# Mutating a minibinder against a GreA/GreB family elongation factor

The target is a GreA/GreB family elongation factor from Paraburkholderia.

Target sequence: MKKKKICYLTELEVARLTKFAAEPALAHQRQPLLDELLEHAAIVDAHEIARNVVTIGSQVVLLDEQTGESMTWTVVYPPQADVAHGRLNVFSPAGHALLGAKRGEHIHFTTPGGVQKAMKVDKILYQPEAANDTAS

Starting binder sequence: SKVKDFYLKRIKELSKMNVSLEEAIEHLRKAYAEFERENPVTDKDEFEFQQGILDLIFLYIDKKKSQ

Structure prediction before any mutation:
Amino acid sequence: MKKKKICYLTELEVARLTKFAAEPALAHQRQPLLDELLEHAAIVDAHEIARNVVTIGSQVVLLDEQTGESMTWTVVYPPQADVAHGRLNVFSPAGHALLGAKRGEHIHFTTPGGVQKAMKVDKILYQPEAANDTAS
Amino acid sequence: SKVKDFYLKRIKELSKMNVSLEEAIEHLRKAYAEFERENPVTDKDEFEFQQGILDLIFLYIDKKKSQ
């Protein structure tokens, strides 16, 4: 049974996510993901977002406890995506699962190649809301 | 898609080689640059290629587990 989590978003973030989800070539993939996010969303000021929550712009360390391997990602909007440089598209399977997760929680997603993953949100290295850097 | 077929084939080839993740990513990026010169790509294609790099990373994590 999927645990419902609240995703804290600002009005600007909702507007940006809606814009990118509506891009015609990708809307069929992205619109269901946006709908799922919004179903459990709370619209708040950036200052109301807890420091242990993954947000857009957050840099996080994910740990695969079965292999002991970790990876570091920054969750970004689609135009800034660059997996080779650690910038993970919020509409990717991992990015979607990460958004709204808390430090210490396990996220679950299926890779584009069909592999199911469970990874721990081990650390949040940077969160724009905690750093008071929400404009970017 | 042509981009997805491209990177799946390359990832399969790379998974059989004894190279680091960083080397595998660079190899895939170079192959994609050559692919782009012969096959004009769209924004959707670029998104799919980014998904391919992510798949390669997860393959390496799983490969270490199986060793």
């Amino acid at each position: 049974m999927k645990k419902k989590k609240i995703c804290y978003l600002t009005e600007l973030e909702v507007a940006r996510l809606t814009k990118f989800a509506a891009e015609p070539a990708l809307a069929h993939q992205r619109q269901p993901l946006l709908d799922e996010l919004l179903e459990h969303a709370a619209i708040v000021d950036a200052h109301e977002i807890a420091r242990n929550v993954v947000t857009i712009g957050s840099q996080v360390v994910l740990l695969d406890e079965q292999t002991g391997e970790s990876m570091t990602w920054t969750v970004v909007y689609p135009p800034q995506a660059d997996v080779a440089h650690g910038r993970l598209n919020v509409f990717s399977p991992a990015g979607h699962a990460l958004l709204g997760a808390k430090r210490g929680e396990h996220i679950h997603f299926t890779t584009p190649g069909g592999v199911q993953k469970a990874m721990k949100v081990d650390k949040i290295l940077y969160q724009p809301e905690a750093a008071n850097d929400t404009a970017s | 898609s042509k981009v997805k077929d491209f990177y799946l084939k390359r990832i399969k080839e790379l998974s059989k080689m004894n190279v680091s993740l960083e080397e595998a990513i660079e190899h895939l990026r170079k192959a994609y640059a050559e692919f782009e010169r012969e096959n004009p790509v769209t924004d959707k294609d670029e998104f799919e290629f980014q998904q391919g790099i992510l798949d390669l990373i997860f393959l390496y994590i799983d490969k270490k587990k199986s060793q």

All structures here, and all verdicts on whether a mutation strengthens, weakens or preserves binding, are computed rather than measured.

## 1. K4→Y

K4, in the binder's first helix, only grazes target P112. Predicted binding is essentially unchanged, and the starting design remains the running best.

The tyrosine makes the same marginal contact, and binder F58 picks up target M119. An aromatic ring probably offers little where it can hardly reach the target.

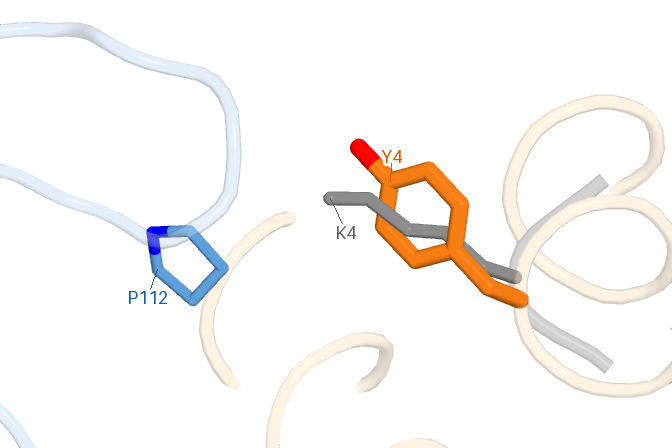
K4→Y near target P112, with the old side chain in gray, the new one in orange and target residues in blue. In every panel, a dashed line is a polar contact in that particular model; only those that persist from model to model count as bonds in the text.

## 2. F47→W, Q51→F and I57→W

All three positions lie along binder helix 3: F47 rests against target N89, Q51 against P112 and I57 against W73. The mutant is a poorer predicted binder and is set aside.

The model cannot place it reliably, so its contacts are unknown. Three enlarged side chains may crowd the helix away from the target, but no single mutation can be blamed.

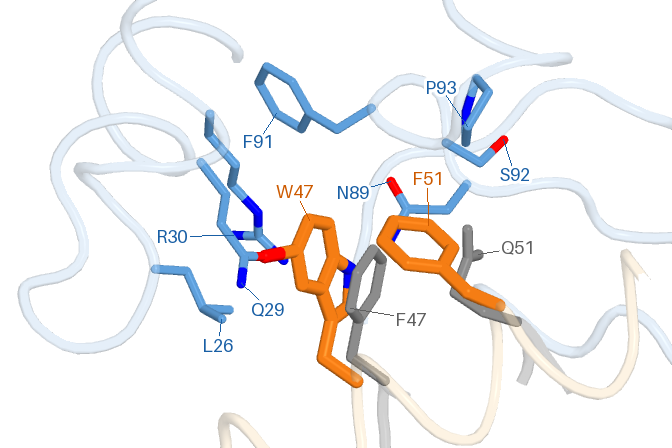
F47→W and Q51→F, with target residues including L26, N89, F91 and S92.

## 3. D62→N

D62, late in binder helix 3, forms a salt bridge with target K117 but also sits near the like charge of target D64. Predicted binding stays about level, so the aspartate is retained.

The neutral asparagine only brushes K117. Elsewhere, binder F58 gains target M119, while contacts with target L88, D64 and Q66 are lost. Removing the charge takes away both an attraction and a repulsion, which may roughly cancel.

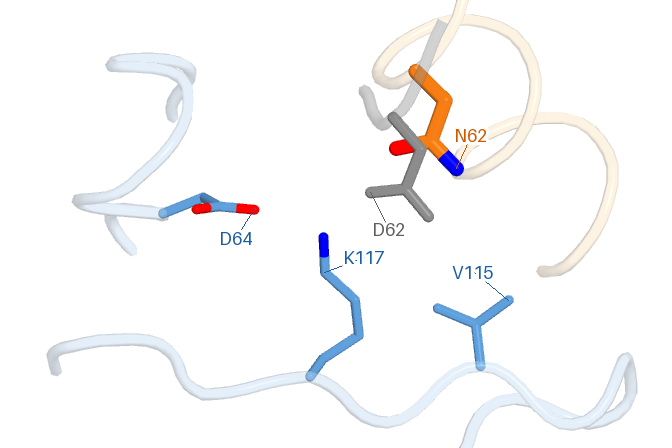
D62→N beside target D64, V115 and K117.

## 4. D55→E

D55, in the middle of binder helix 3, lies against target P112 and hydrogen-bonds to the backbone of G113. The modelled interface improves, and this mutant becomes the running best.

Glutamate preserves both interactions, and the differences appear elsewhere. Binder I53 gains target A84, binder R29 hydrogen-bonds to target H85, and binder D43 nears the like charge of target E23, while binder K65 loses its hydrogen bond to target Q66. The extra methylene may let the acid hold the target loop while the binder settles into a better position.

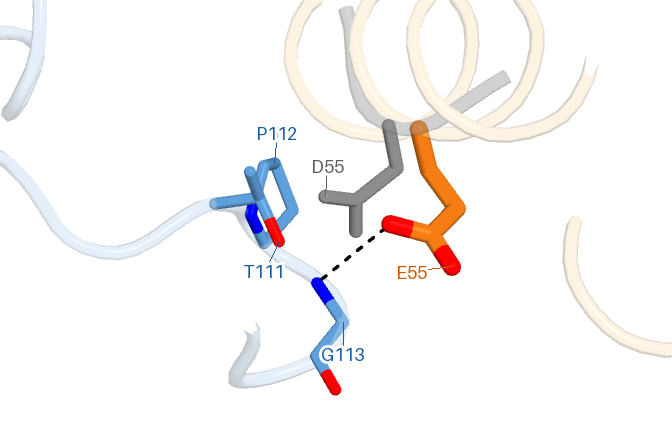
D55→E at the target's T111, P112 and G113.

## 5. R29→W

R29, in binder helix 2, now hydrogen-bonds to target H85. Predicted binding is far weaker with this mutation, and the arginine stays.

No dependable binding mode emerges. A rigid indole may be hard to accommodate where a flexible, polar chain fits, though there are no contacts to confirm this.

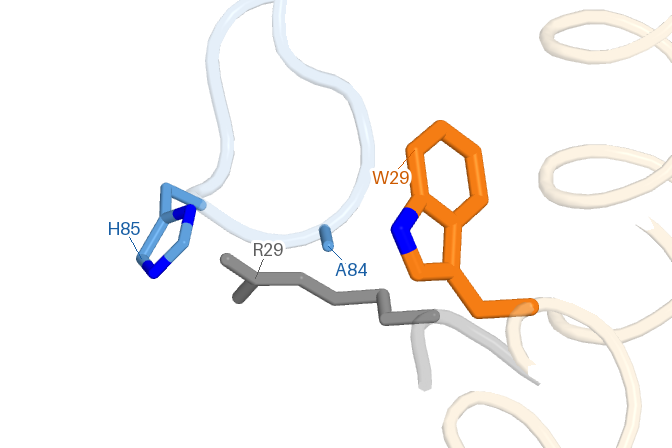
R29→W next to target A84 and H85.

## 6. I53→P, F58→P and K64→E

In binder helix 3, I53 contacts target V83 and A84, and F58 nestles among target M71, F109, T111 and K117. Binder K64 lightly touches target T67 and E69. The combination is computed to be highly unfavorable and is discarded.

Its position on the target is uncertain. Proline lacks the backbone NH that a helix needs, so two of them probably disrupt the main binding helix while also removing hydrophobic contacts. The effect of K64→E cannot be separated out.

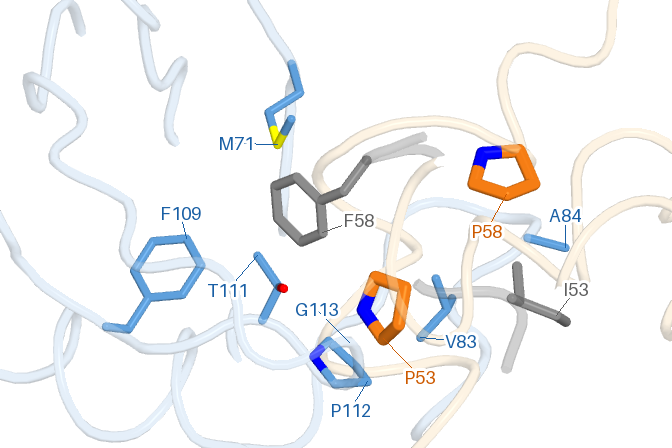
I53→P and F58→P laid onto the earlier design's pose, with target residues including M71, V83, A84 and F109.

## 7. Q67→T

Q67 is the binder's C-terminal residue and has no lasting contact with the target. The mutant is comparable by the score, and the running best stands.

Threonine is equally detached, as one might expect at a loose chain end. The hydrogen bond from binder R29 to target H85 disappears at no evident cost, so its loss alone is unlikely to explain mutant 5.

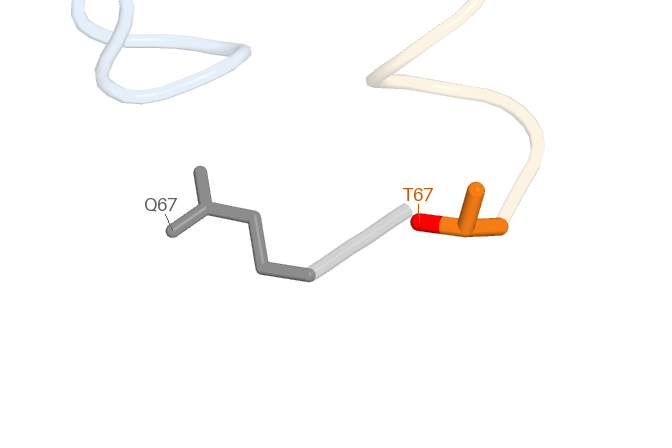
Q67→T, with the old binder laid onto the new pose and no target residue close enough to draw.

## 8. F47→Y

Binder F47, in helix 3, leans on target N89 and S92 in the running best. Predicted binding is much the same, and phenylalanine is kept.

The tyrosine contacts target L26 instead, and binder R29 again lets go of target H85. The ring appears to exchange one resting place for another of similar value, with no hydrogen bond from the added hydroxyl.

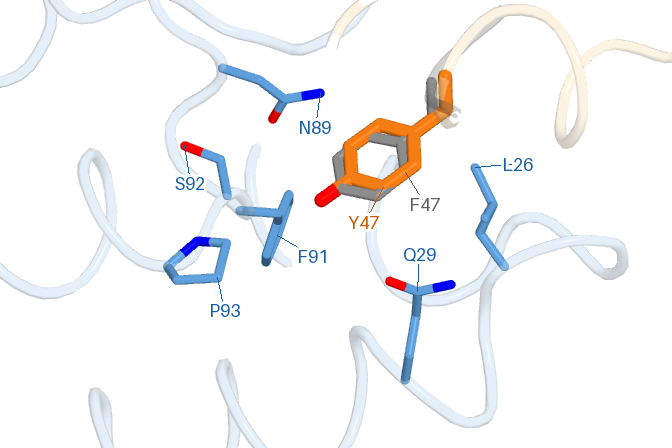
F47→Y among target residues including L26, N89 and S92.

## 9. Q51→E

Binder Q51 sits against target P112, one helical turn before E55. The mutant is a better predicted binder and takes over as the running best.

Glutamate has nearly the same shape as glutamine and keeps the P112 contact. Binder D62 is no longer close to the like charge of target D64, and the hydrogen bond from binder R29 to target H85 is absent. Relief of that repulsion may help, but E51 gains no partner, so the contacts do not clearly explain the result.

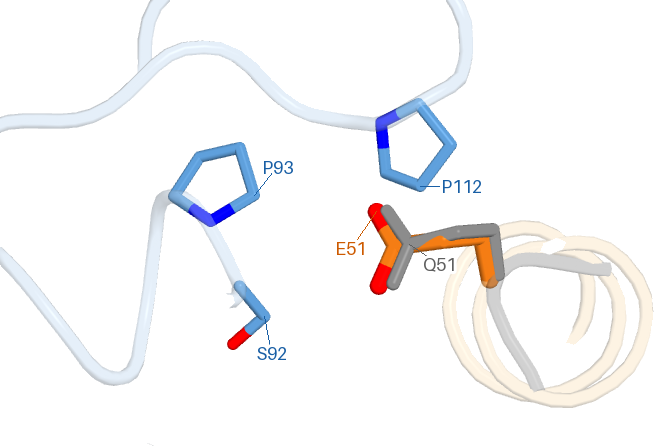
Q51→E with target S92, P93 and P112.

## 10. D43→I

D43, at the start of binder helix 3, lies close to another acid, target E23. The modelled interface deteriorates sharply, and the mutation is dropped.

The model finds no trustworthy arrangement of the complex. Removing a repulsion might seem attractive, but acids are well suited to the first turn of a helix, where they complement its dipole. A hydrophobic side chain may give up that benefit and sit poorly at this polar edge.

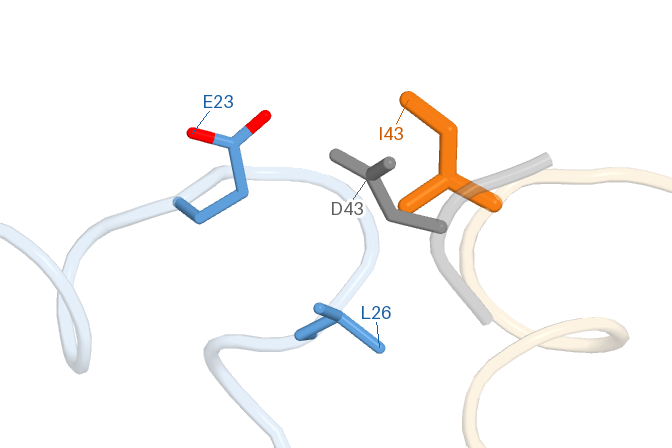
D43→I near target E23 and L26.

## 11. I25→F, I61→L and K65→Q

I25, in binder helix 2, skims target A84. In binder helix 3, I61 contacts target E69 and M71, and K65 contacts target T67. Together the mutations are computed to be about neutral, and none is carried forward.

F25 makes fuller contact with A84, L61 keeps E69 but loses M71, and Q65 keeps T67 while adding a hydrogen bond to E69. Binder R29 loses a salt bridge that it makes with target D82 in the running best. These gains and losses plausibly balance.

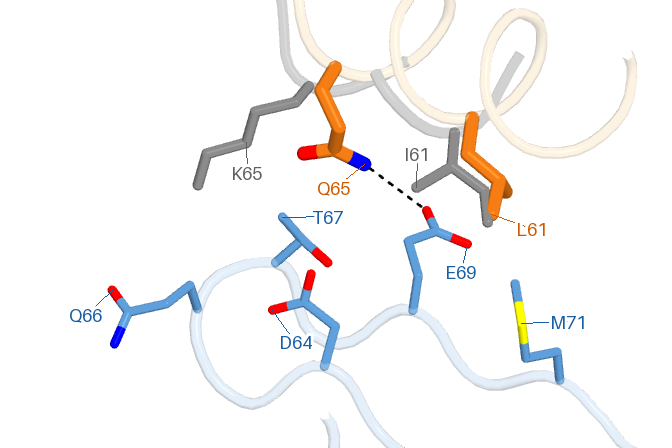
I61→L and K65→Q with target residues including T67, E69 and M71.

## 12. R29→Y, E51→L and F58→W

Binder R29 pairs with target D82 and touches A84. Binder E51 lies against target P112, and binder F58 is surrounded by target M71, F109, T111 and K117. The mutant is greatly inferior by the score, leaving the running best in place.

Y29 retains A84 without the salt bridge, and L51 touches S92 as well as P112. W58 keeps F109 and T111 but trades M71 and K117 for W73 and M119. Binder K4 and F47 gain contacts, yet binder I53 loses target A84, and binder L54 and E55 both lose target P112. The middle of helix 3 seems to have been dislodged, although any of the three mutations could be responsible.

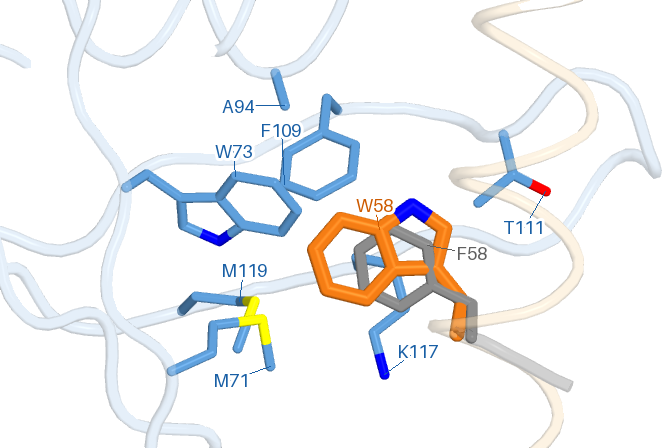
F58→W amid target residues including M71, W73, F109, T111 and M119.

## 13. K44→E and K65→P

These positions lie at opposite ends of binder helix 3, with K44 against target L26 and K65 against target T67. Predicted binding is stronger, and both mutations enter the running best.

E44 maintains the L26 contact and adds a hydrogen bond to target H28, while P65 has no persistent partner. The new bond is a plausible source of the gain, but neither mutation is tested alone. Proline is presumably tolerated here because so little helix follows it.

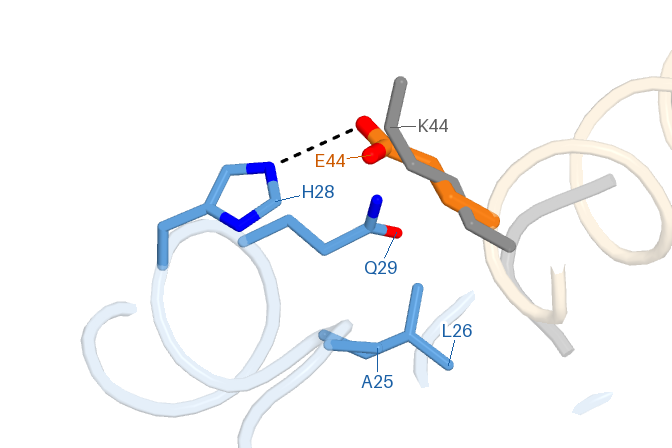
K44→E beside target A25, L26, H28 and Q29.

## 14. K4→R, R29→E and D43→E

In the current model, all three binder residues make only glancing contacts: K4 with target P112, R29 with target A84 and H85, and D43 with target L26. The set is computed to be favorable and is adopted as the running best.

R4 remains marginal, while E29 and E43 lie near like charges, target D82 and E23 respectively. Binder E55 now rests against target G113 without hydrogen-bonding to it. These contacts do not account for the gain. Glutamate's good helix propensity might contribute, but the credit belongs to the three mutations jointly.

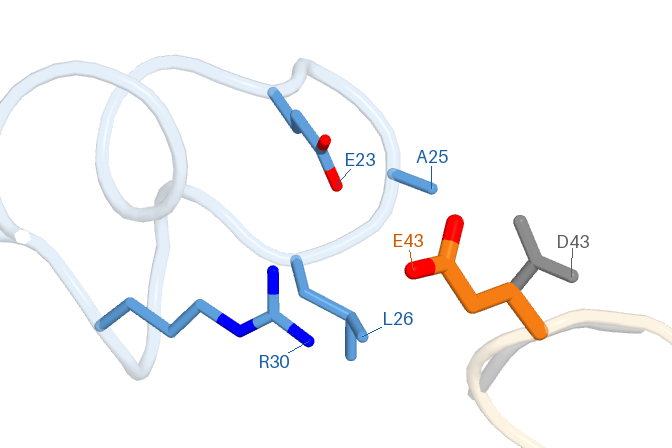
D43→E with target E23, A25, L26 and R30.

## 15. E51→R

Binder E51 still lies against target P112 in the running best. The mutant is a much poorer predicted binder, so glutamate is retained.

The complex can no longer be modelled with confidence. Arginine both lengthens the side chain and reverses its charge. Since glutamate also outperforms the similarly sized glutamine, this position seems to prefer a modest-sized acid. The unfavorable mutants containing F51 and L51 fit that view, although both carry other mutations.

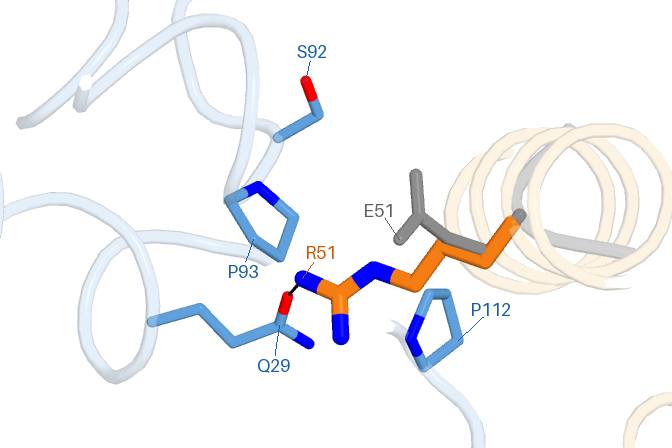
E51→R near target Q29, S92, P93 and P112.

## 16. E43→Y

Binder E43, in the first turn of helix 3, sits near the like charge of target E23. Predicted binding is far weaker, and the running best is unchanged.

Tyrosine lies against target E23 and L26. Binder F47 leaves target Q29 and S92 for L26 and P78, binder E55 hydrogen-bonds to target T111, and binder E29 is no longer near target D82. New contacts and fewer repulsions evidently do not guarantee a better design. As with isoleucine, the cost may come from replacing an acid at the helix start with a bulky, uncharged group.

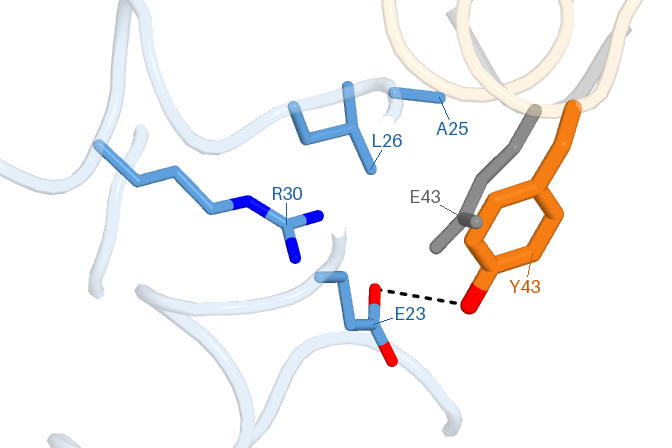
E43→Y with target E23, A25, L26 and R30.

## 17. V19→I

V19 lies in the binder loop between helices 1 and 2 and does not consistently touch the target. The modelled interface holds steady, and valine stays.

Isoleucine is no more engaged. One extra carbon away from the interface probably has little to act on.

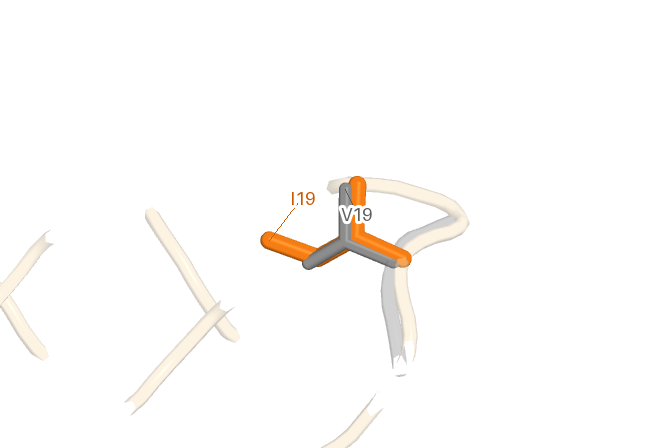
V19→I, with no target residue near enough to be drawn.

## 18. R4→M and E44→L

Binder R4 grazes target P112. Binder E44 contacts target L26, though its hydrogen bond to H28 is not seen in the running best. The mutant is inferior by the score and is not kept.

M4 and L44 make the same contacts as their predecessors. Binder E51 and E55 gain hydrogen bonds to target S92 and the G113 backbone respectively, and binder E29 is no longer close to target D82, so the contacts do not explain the decline. Losing an acid near the start of helix 3 may matter, but the two mutations cannot be disentangled.

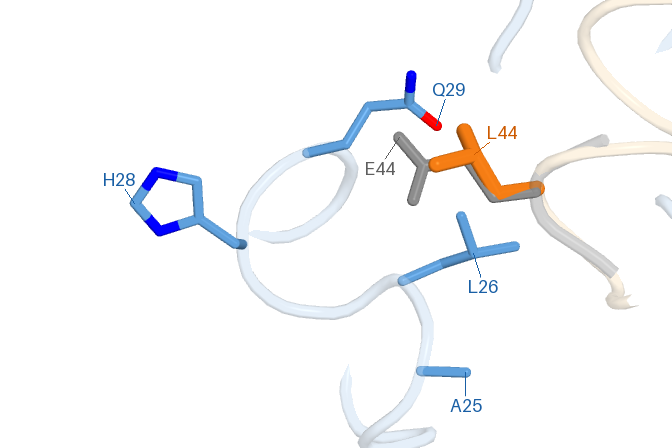
E44→L beside target A25, L26, H28 and Q29.

## 19. D5→E

D5, in binder helix 1, has no regular partner on the target. The mutation is computed to be roughly neutral and is not adopted.

Glutamate also stays clear of the target. The same substitution helps at position 55, which suggests that its value depends on the surroundings.

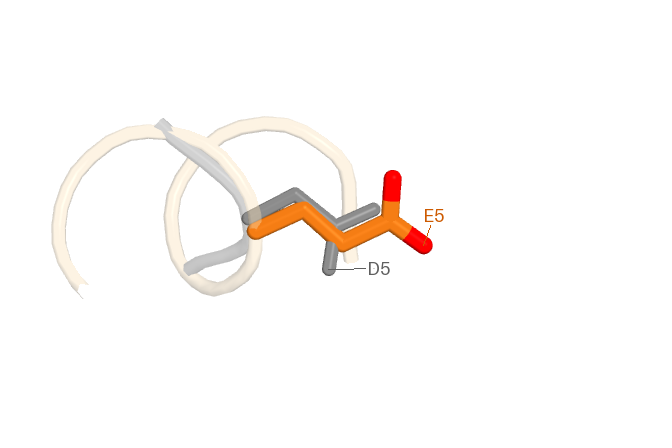
D5→E, with no target residue within drawing range.

## What the predictions favor

The overall best design is mutant 14, which carries K4→R, R29→E, D43→E, K44→E, Q51→E, D55→E and K65→P. Its predicted binding is far stronger than that of the starting design, and its interface is modelled with confidence.

Final binder sequence: SKVRDFYLKRIKELSKMNVSLEEAIEHLEKAYAEFERENPVTEEDEFEFQEGILELIFLYIDKKPSQ

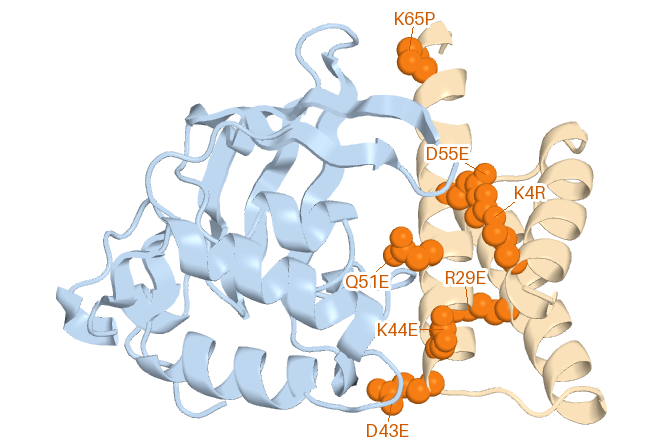
The whole final complex, with the target in pale blue, the binder in pale orange and the side chains that differ from the start as orange spheres.

In the predictions, binder helix 3 carries the interface, with a largely hydrophobic center. I53 covers target V83 and A84, L54 meets target W73, V83 and P112, and F58 sits among target M71, F109, T111 and K117. Further out, binder F47 contacts target Q29, N89 and S92, and tyrosine serves about equally well there. Binder I61 rests on target E69. Two polar links complete the face: binder Q50 hydrogen-bonds to the backbone of target V83, and binder D62 pairs with target K117, although asparagine is tolerated at 62.

The clearest preference is for glutamate at binder positions 51 and 55, beside target P112, since each is favorable as a single mutation. The predictions also favor an acid at 43, despite the nearby target E23. Glutamates at 29 and 44 belong to the best design but are supported only in combination with other mutations. Conservative changes at the detached positions 5, 19 and 67 make little difference.

The predictions argue against arginine at binder position 51, isoleucine or tyrosine at 43, and tryptophan at 29. With less certainty about the individual mutations, they also disfavor prolines within the body of helix 3 and the introduction of several bulky aromatic side chains at once.